Designing an antibody Fv against ribosomal protein uL29

We start with an antibody Fv, a heavy chain (HC) and a light chain (LC), modelled against the large ribosomal subunit protein uL29. The structures are computed, and so is every effect on binding that I describe; none comes from an experiment.

Here is the target: MTVLHVQEIRDMTPAEREAELDDLKTELLNARAVQAAGGAPENPGRIKELRKAIARIKTIQGEEGDLQENE

And here is the starting design: VH: EVQLVESGGGLVQPGGSLRLSCAASGFSVRFRTIHWVRQAPGKGLEWVAVVRPSRGIINYADSVKGRFTISADTSKNTAYLQMNSLRAEDTAVYYCSRGLPLLQFALAYWGQGTLVTVSS VL: DIQMTQSPSSLSASVGDRVTITCRASQDIGDSLAWYQQKPGKAPKLLIYSASVLQSGVPSRFSGSRSGTDFTLTISSLQPEDFATYYCQQSDEDRPLSTFGQGTKVEIK

Here is the predicted structure of the unmutated complex.
Amino acid sequence: MTVLHVQEIRDMTPAEREAELDDLKTELLNARAVQAAGGAPENPGRIKELRKAIARIKTIQGEEGDLQENE
Amino acid sequence: EVQLVESGGGLVQPGGSLRLSCAASGFSVRFRTIHWVRQAPGKGLEWVAVVRPSRGIINYADSVKGRFTISADTSKNTAYLQMNSLRAEDTAVYYCSRGLPLLQFALAYWGQGTLVTVSS
Amino acid sequence: DIQMTQSPSSLSASVGDRVTITCRASQDIGDSLAWYQQKPGKAPKLLIYSASVLQSGVPSRFSGSRSGTDFTLTISSLQPEDFATYYCQQSDEDRPLSTFGQGTKVEIK
């Protein structure tokens, strides 16, 4: 069960989707940096869920035409 | 930058009411789980309530259920805690907080708190 | 509901000591546990989430572990800035609902 449902993403404005995407990308970078440093135990499930959420937002950005409106 | 700012604390008599606000910036409260956590003077943290506006999800700790109402106004990007029938044991600093992306209860972002004092 | 028993309630230690704080859950909560640090007059700061995952920006001397329903926060070499109160937090995202342990005050001699 995803924490961020598809309908929630569709209900966002283009700006809200971009902000959410940035938040997820930042968190993915942070999680990878901790893993690469060899500190805390690896959390592959979290990295996988972050990647899935990022991909889902990008798909919906394409379906909604977000880049066309911003250009 | 993610920021949360609580306001609305003050002195109130037992049985009274008070509404706290949690003004958010850097993210939309509509699509996040917003929490209230309180801390009585010299005591530990107590989780109080949660709202996720986009899903209509709300819950409360048993200690406040029926007296407190959490809500959000997404047009103002603000969450609220309406506190009714206040008691002395509700005296605390009240924090609002937001979780990490996809980990709604890993509370990475906090306001600085607002003090509520319930006293005669 | 799930009870969290945090121990000790306080401890004193010297700079450089290894410090261990524990929380025990009254039933299986999987890895749904976080650790927080709180200094006087400040909001709590997330240290560890998912029992063992270090939050970004937290020094590597902090670590978390789980054995069944027993959860441990370890500070491998205590520093002066680690004077604080520490809390564990369990969460149930499905109800949803959460509870904190009662806290452990760490004092530096």

Numbering runs sequentially along each chain, not by an antibody scheme. Residues marked HC or LC, and all mutations, belong to the binder.

HC CDR-H1 and CDR-H2 lie against the early part of the target. HC F31 packs on target E8, D11 and M12, while HC R32, R52, R55 and R98 form salt bridges among target E8, E20 and D23. In CDR-H3, HC P101 rests on target D23 and E27, and HC L102 nestles among the helical target residues L24, E49, L50 and A53. Off to the side, LC Y49, V53 and S56 meet target R46, N43 and N30, respectively. This design is our first lead.

Round one pairs HC S54→K with HC R55→V in CDR-H2. After these mutations, the binder is predicted to hold the target more loosely than the current lead does. HC S54 hydrogen-bonded to target E8, and HC R55 formed a salt bridge with that glutamate while hydrogen-bonding to target H5 and the V3 backbone. The new lysine pairs with target D11 instead, and the valine only grazes E8. That salt bridge probably cannot repay the lost polar network, though we cannot separate the two mutations. We keep neither.

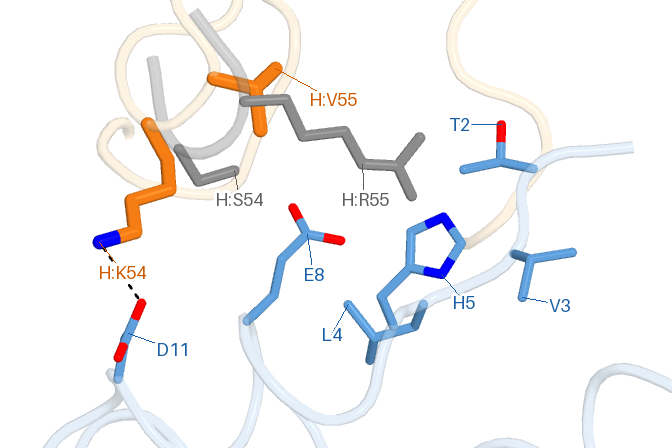
HC S54→K and R55→V near target H5, E8 and D11, with old side chains in gray, new ones in orange and target residues in blue. Dashes in these pictures mark polar contacts in a single prediction; the description keeps to bonds found in a majority of the models.

Round two tries LC Y49→F in the framework. This variant should bind the target as well as the current lead. The tyrosine both packed on target R46 and hydrogen-bonded to it; phenylalanine, lacking the hydroxyl, keeps just the packing. That hydrogen bond seems to be worth little, and the lead stays as it is.

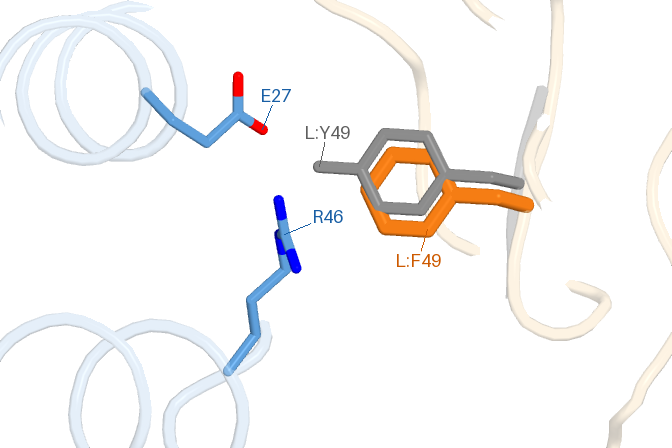
LC Y49→F beside target E27 and R46.

Next comes HC L100→F in CDR-H3. Once it is made, the modelled interaction is undermined. The leucine only brushed target E27 and R46. The phenylalanine packs on E27, and neighbouring HC P101 picks up target L24, but the P101 backbone loses its hydrogen bond to target R46. My reading is that the bulkier ring nudges the loop off a useful anchor. The leucine stays.

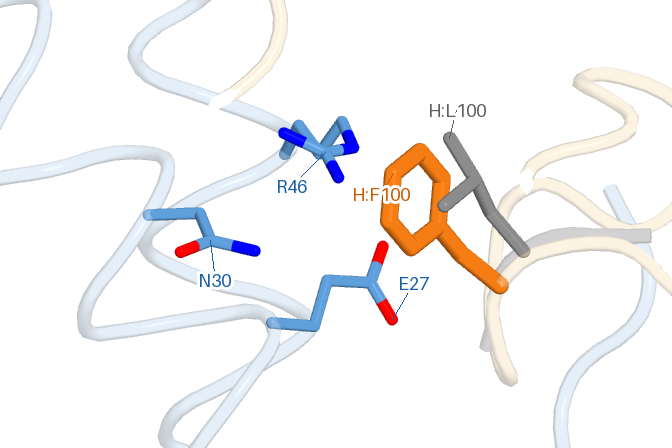
HC L100→F among target E27, N30 and R46.

Round four makes LC V53→F in CDR-L2. With it in place, the binder is predicted to outperform the current lead. Valine reached only target N43, whereas the ring lies along the target loop at P41, E42 and N43. The broader packing may explain the gain, which comes even though LC Y49 gives up its hydrogen bond to target R46. We carry LC F53 forward.

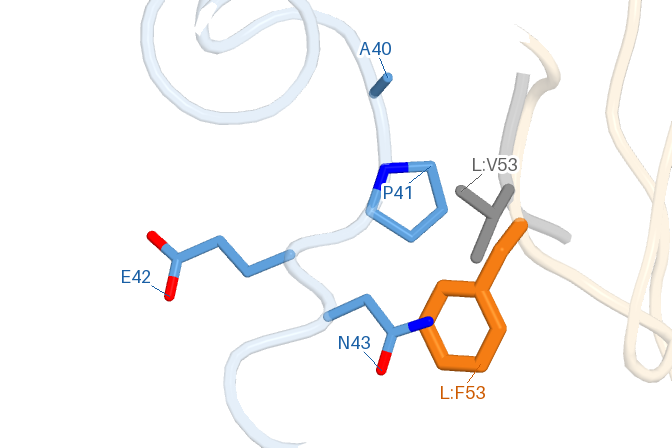
LC V53→F against the target loop from A40 to N43.

Round five combines HC R30→S in CDR-H1 with HC L102→V in CDR-H3. After this pair, the binder is expected to grip the target far more loosely than the current lead does. HC R30 made a salt bridge with target E16 and a hydrogen bond to the target D11 backbone; serine makes no lasting contact. The shorter valine still touches target E49 and L50 but no longer reaches L24 or A53. Elsewhere, LC L54 gains packing on target V34, while HC R55 loses its bonds to target E8 and the V3 backbone. Both a charged anchor and a hydrophobic plug seem to suffer, so this round cannot divide the blame. We drop both mutations.

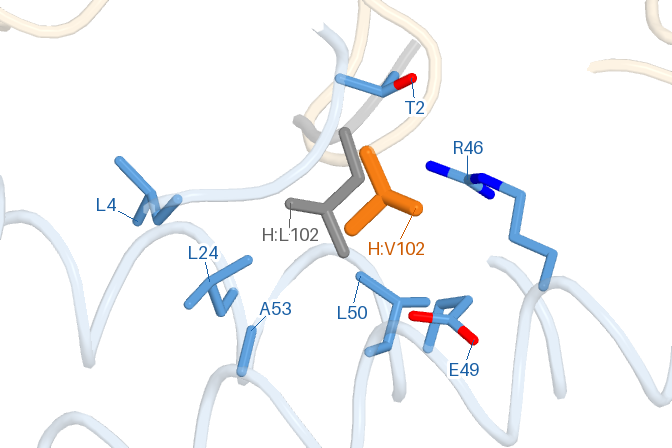
HC L102→V among target L24, E49, L50 and A53.

Round six changes that arginine alone, with HC R30→L. The variant should bind less tightly than the current lead. Leucine can replace neither the salt bridge to target E16 nor the hydrogen bond to the D11 backbone, and it finds no steady contact of its own. With nothing else mutated, we have good grounds to infer that the arginine matters, and it stays.

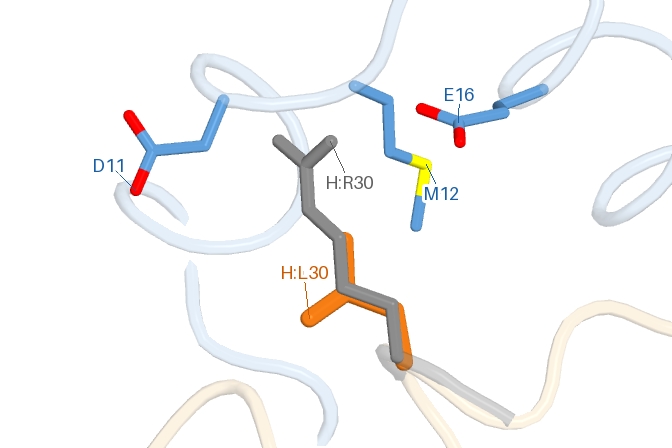
HC R30→L near target D11, M12 and E16.

Now take HC Q104→E in CDR-H3. Once this mutation is made, the computed interaction is strengthened. Glutamine barely reached target T2, and glutamate is only in glancing contact with target M1 and T2, so the contacts do not explain the gain. A negative charge might suit the nearby amino terminus, but that is a guess. HC E104 joins the lead.

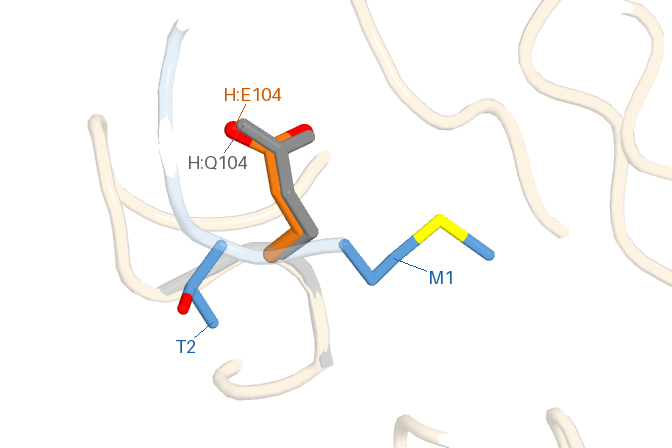
HC Q104→E beside target M1 and T2.

Round eight tests LC F53→L. With leucine there, the binder matches the current lead in predicted binding. Packing shrinks from target P41, E42 and N43 to N43 alone, and LC Y49 loses its packing on target R46. This should make us cautious about round four, because covering the whole loop is apparently not required. We keep phenylalanine.

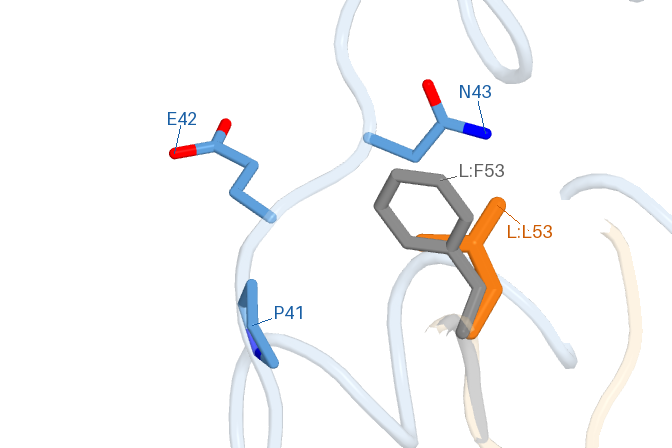
LC F53→L next to target P41, E42 and N43.

In round nine we try LC Y49→H. After this mutation, the modelled hold on the target is about as tight as the current lead's. Tyrosine packed on target R46, while the smaller, more polar histidine only skims R46 and N43. Together with round two, that suggests this position contributes little. The lead is unchanged.

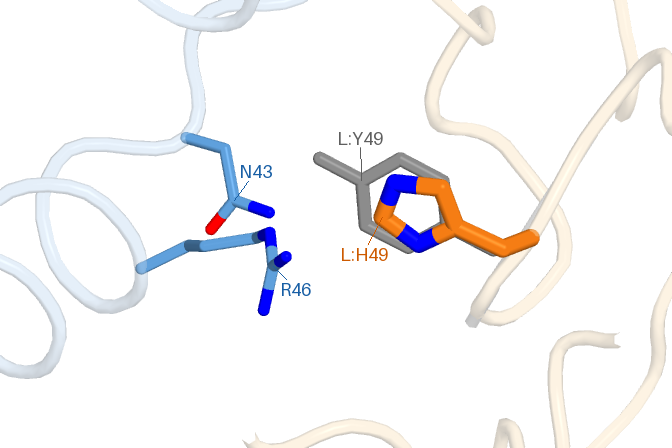
LC Y49→H near target N43 and R46.

Round ten removes a CDR-L2 side chain with LC S56→G. The variant should bind as well as the current lead. Serine packed on target N30, and glycine scarcely touches N30 or V34. Meanwhile, HC S28 gains a hydrogen bond and packing with target E16, and HC P101 packs on target D23. Either the serine matters little or those gains offset its loss. We leave it as serine.

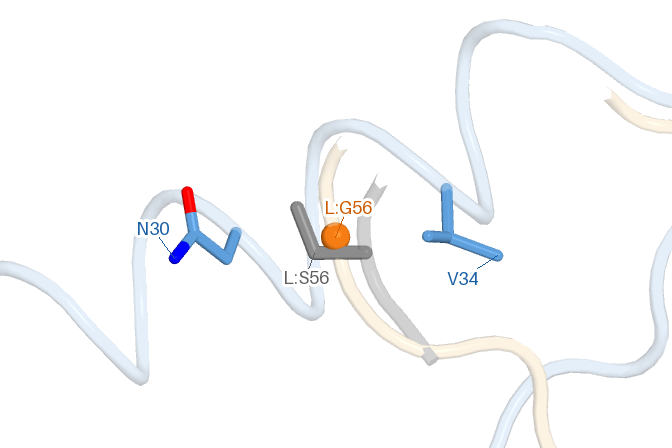
LC S56→G beside target N30 and V34.

Round eleven brings HC R32→K and HC T33→Y together in CDR-H1. Once both are made, the predicted interaction is strengthened. Lysine preserves the arginine's salt bridges with target E20 and D23. Where threonine barely met target M1, the larger tyrosine packs on target T2, and HC L102 gains a backbone-to-backbone hydrogen bond with T2. Around them, HC F31 trades target D11 for E16, HC P101 packs on target D23, and HC R52 lets go of target M1. The target's amino-terminal segment may be better seated, but neither mutation can claim the credit alone. Both go forward.

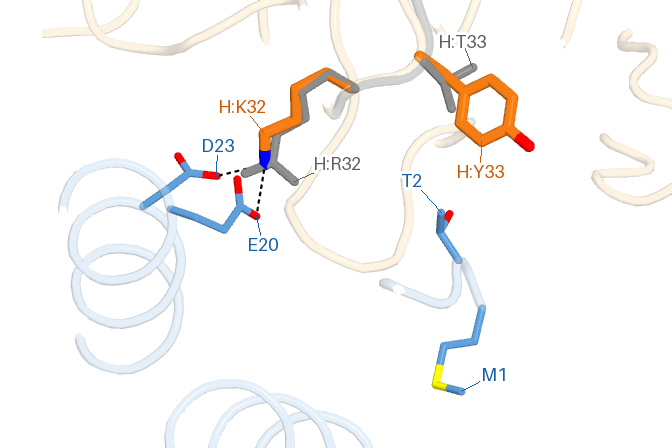
HC R32→K and T33→Y with target M1, T2, E20 and D23.

Round twelve tries LC F53→T. With threonine in place, the binder is expected to match the current lead. The ring's packing along target P41, E42 and N43 gives way to a hydrogen bond with N43. A small polar contact can apparently stand in for a broad nonpolar one here. Phenylalanine remains.

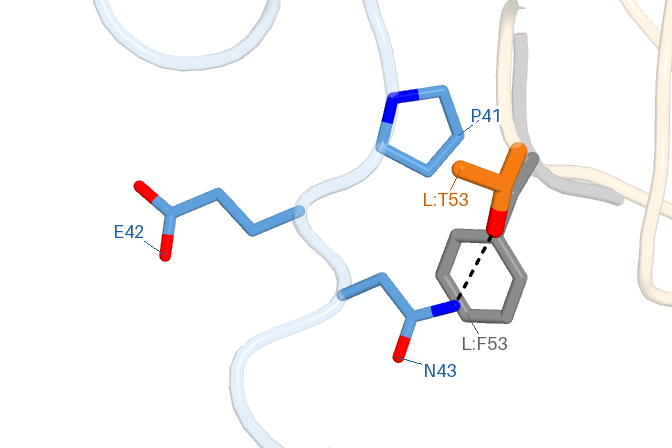
LC F53→T facing target P41, E42 and N43.

We move to CDR-L3 for LC E93→S. After this mutation, the computed grip is about as tight as the current lead's. Glutamate packed on target T2 and hydrogen-bonded to its side chain and backbone; serine merely brushes target M1 and T2. The HC L102 backbone picks up a further hydrogen bond to T2, which may compensate. We retain the glutamate.

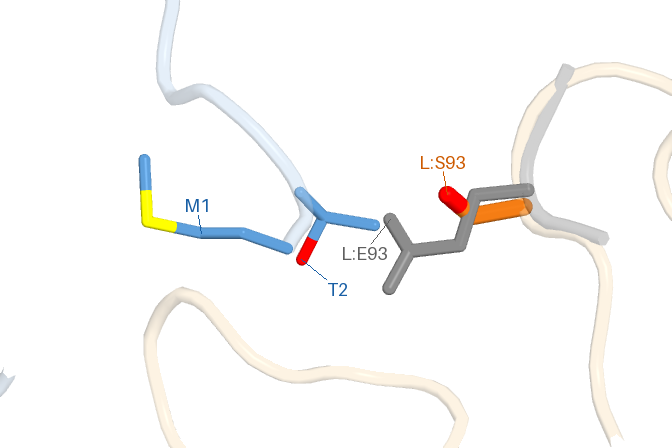
LC E93→S beside target M1 and T2.

Round fourteen adds a hydroxyl with LC F53→Y. This variant should bind as well as the current lead. Tyrosine covers the same target residues, P41, E42 and N43, and its hydroxyl makes no new hydrogen bond, so we keep phenylalanine. Leucine, threonine and tyrosine have each matched it, and the contacts do not fully explain why valine trailed.

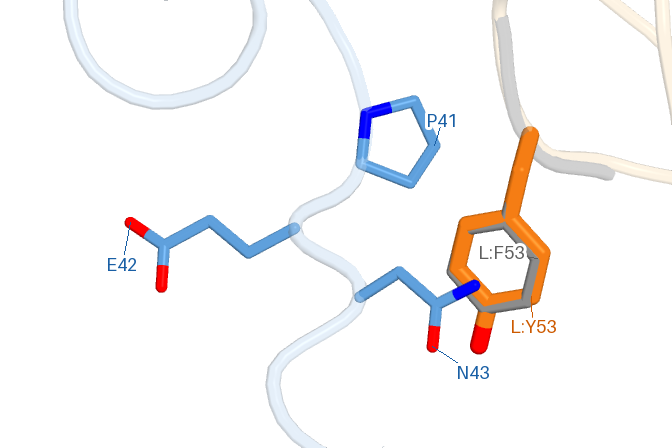
LC F53→Y along target P41, E42 and N43.

Round fifteen is LC S56→N. Once it is made, the modelled interaction is preserved at the current lead's level. Serine simply packed on target N30; asparagine adds a hydrogen bond to it and reaches target V34. Since neither adding contacts here nor removing them changes the prediction appreciably, the position looks tolerant. Serine stays.

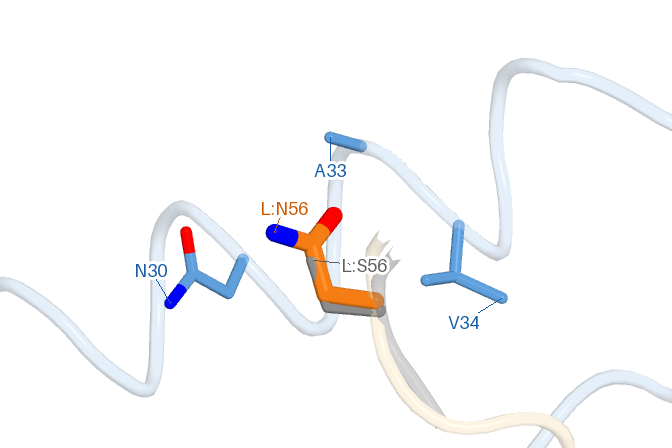
LC S56→N near target N30, A33 and V34.

The best design overall is therefore the round-eleven lead, carrying HC R32→K, T33→Y and Q104→E along with LC V53→F. It is predicted to bind far better than the starting design, and its modelled interface is a confident one.

Here is its sequence: VH: EVQLVESGGGLVQPGGSLRLSCAASGFSVRFKYIHWVRQAPGKGLEWVAVVRPSRGIINYADSVKGRFTISADTSKNTAYLQMNSLRAEDTAVYYCSRGLPLLEFALAYWGQGTLVTVSS VL: DIQMTQSPSSLSASVGDRVTITCRASQDIGDSLAWYQQKPGKAPKLLIYSASFLQSGVPSRFSGSRSGTDFTLTISSLQPEDFATYYCQQSDEDRPLSTFGQGTKVEIK

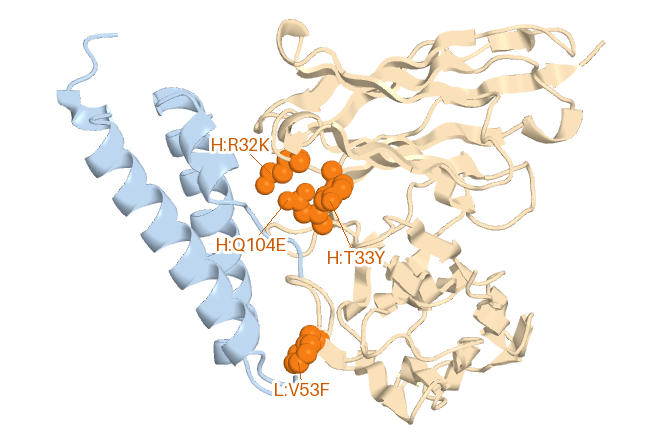
The whole final complex, with the target in pale blue, the binder in pale orange and the side chains that differ from the start as orange spheres.

So what does this target want? The predictions favor positive charges facing its acidic helical surface: arginine at HC 30 for target E16, and lysine or arginine at HC 32 for E20 and D23. HC R52 and R98 also form salt bridges, with target E8 and D23, though neither was varied. In CDR-H3, the predictions favor leucine over phenylalanine at HC 100, with the HC P101 backbone bonded to target R46, and probably a full-length leucine at HC 102 to reach target L24 and A53. Near the target's amino terminus they favor glutamate at HC 104 and tyrosine at HC 33, the latter tested only alongside HC K32.

The light chain has more freedom. LC 53 accepts phenylalanine, tyrosine, leucine or threonine, and LC 49, 56 and 93 tolerate the substitutions tried. What the predictions tell us to avoid is stripping the charge from HC 30, especially while shortening HC 102, crowding HC 100, and giving up the polar hold of HC S54 and R55 on target E8.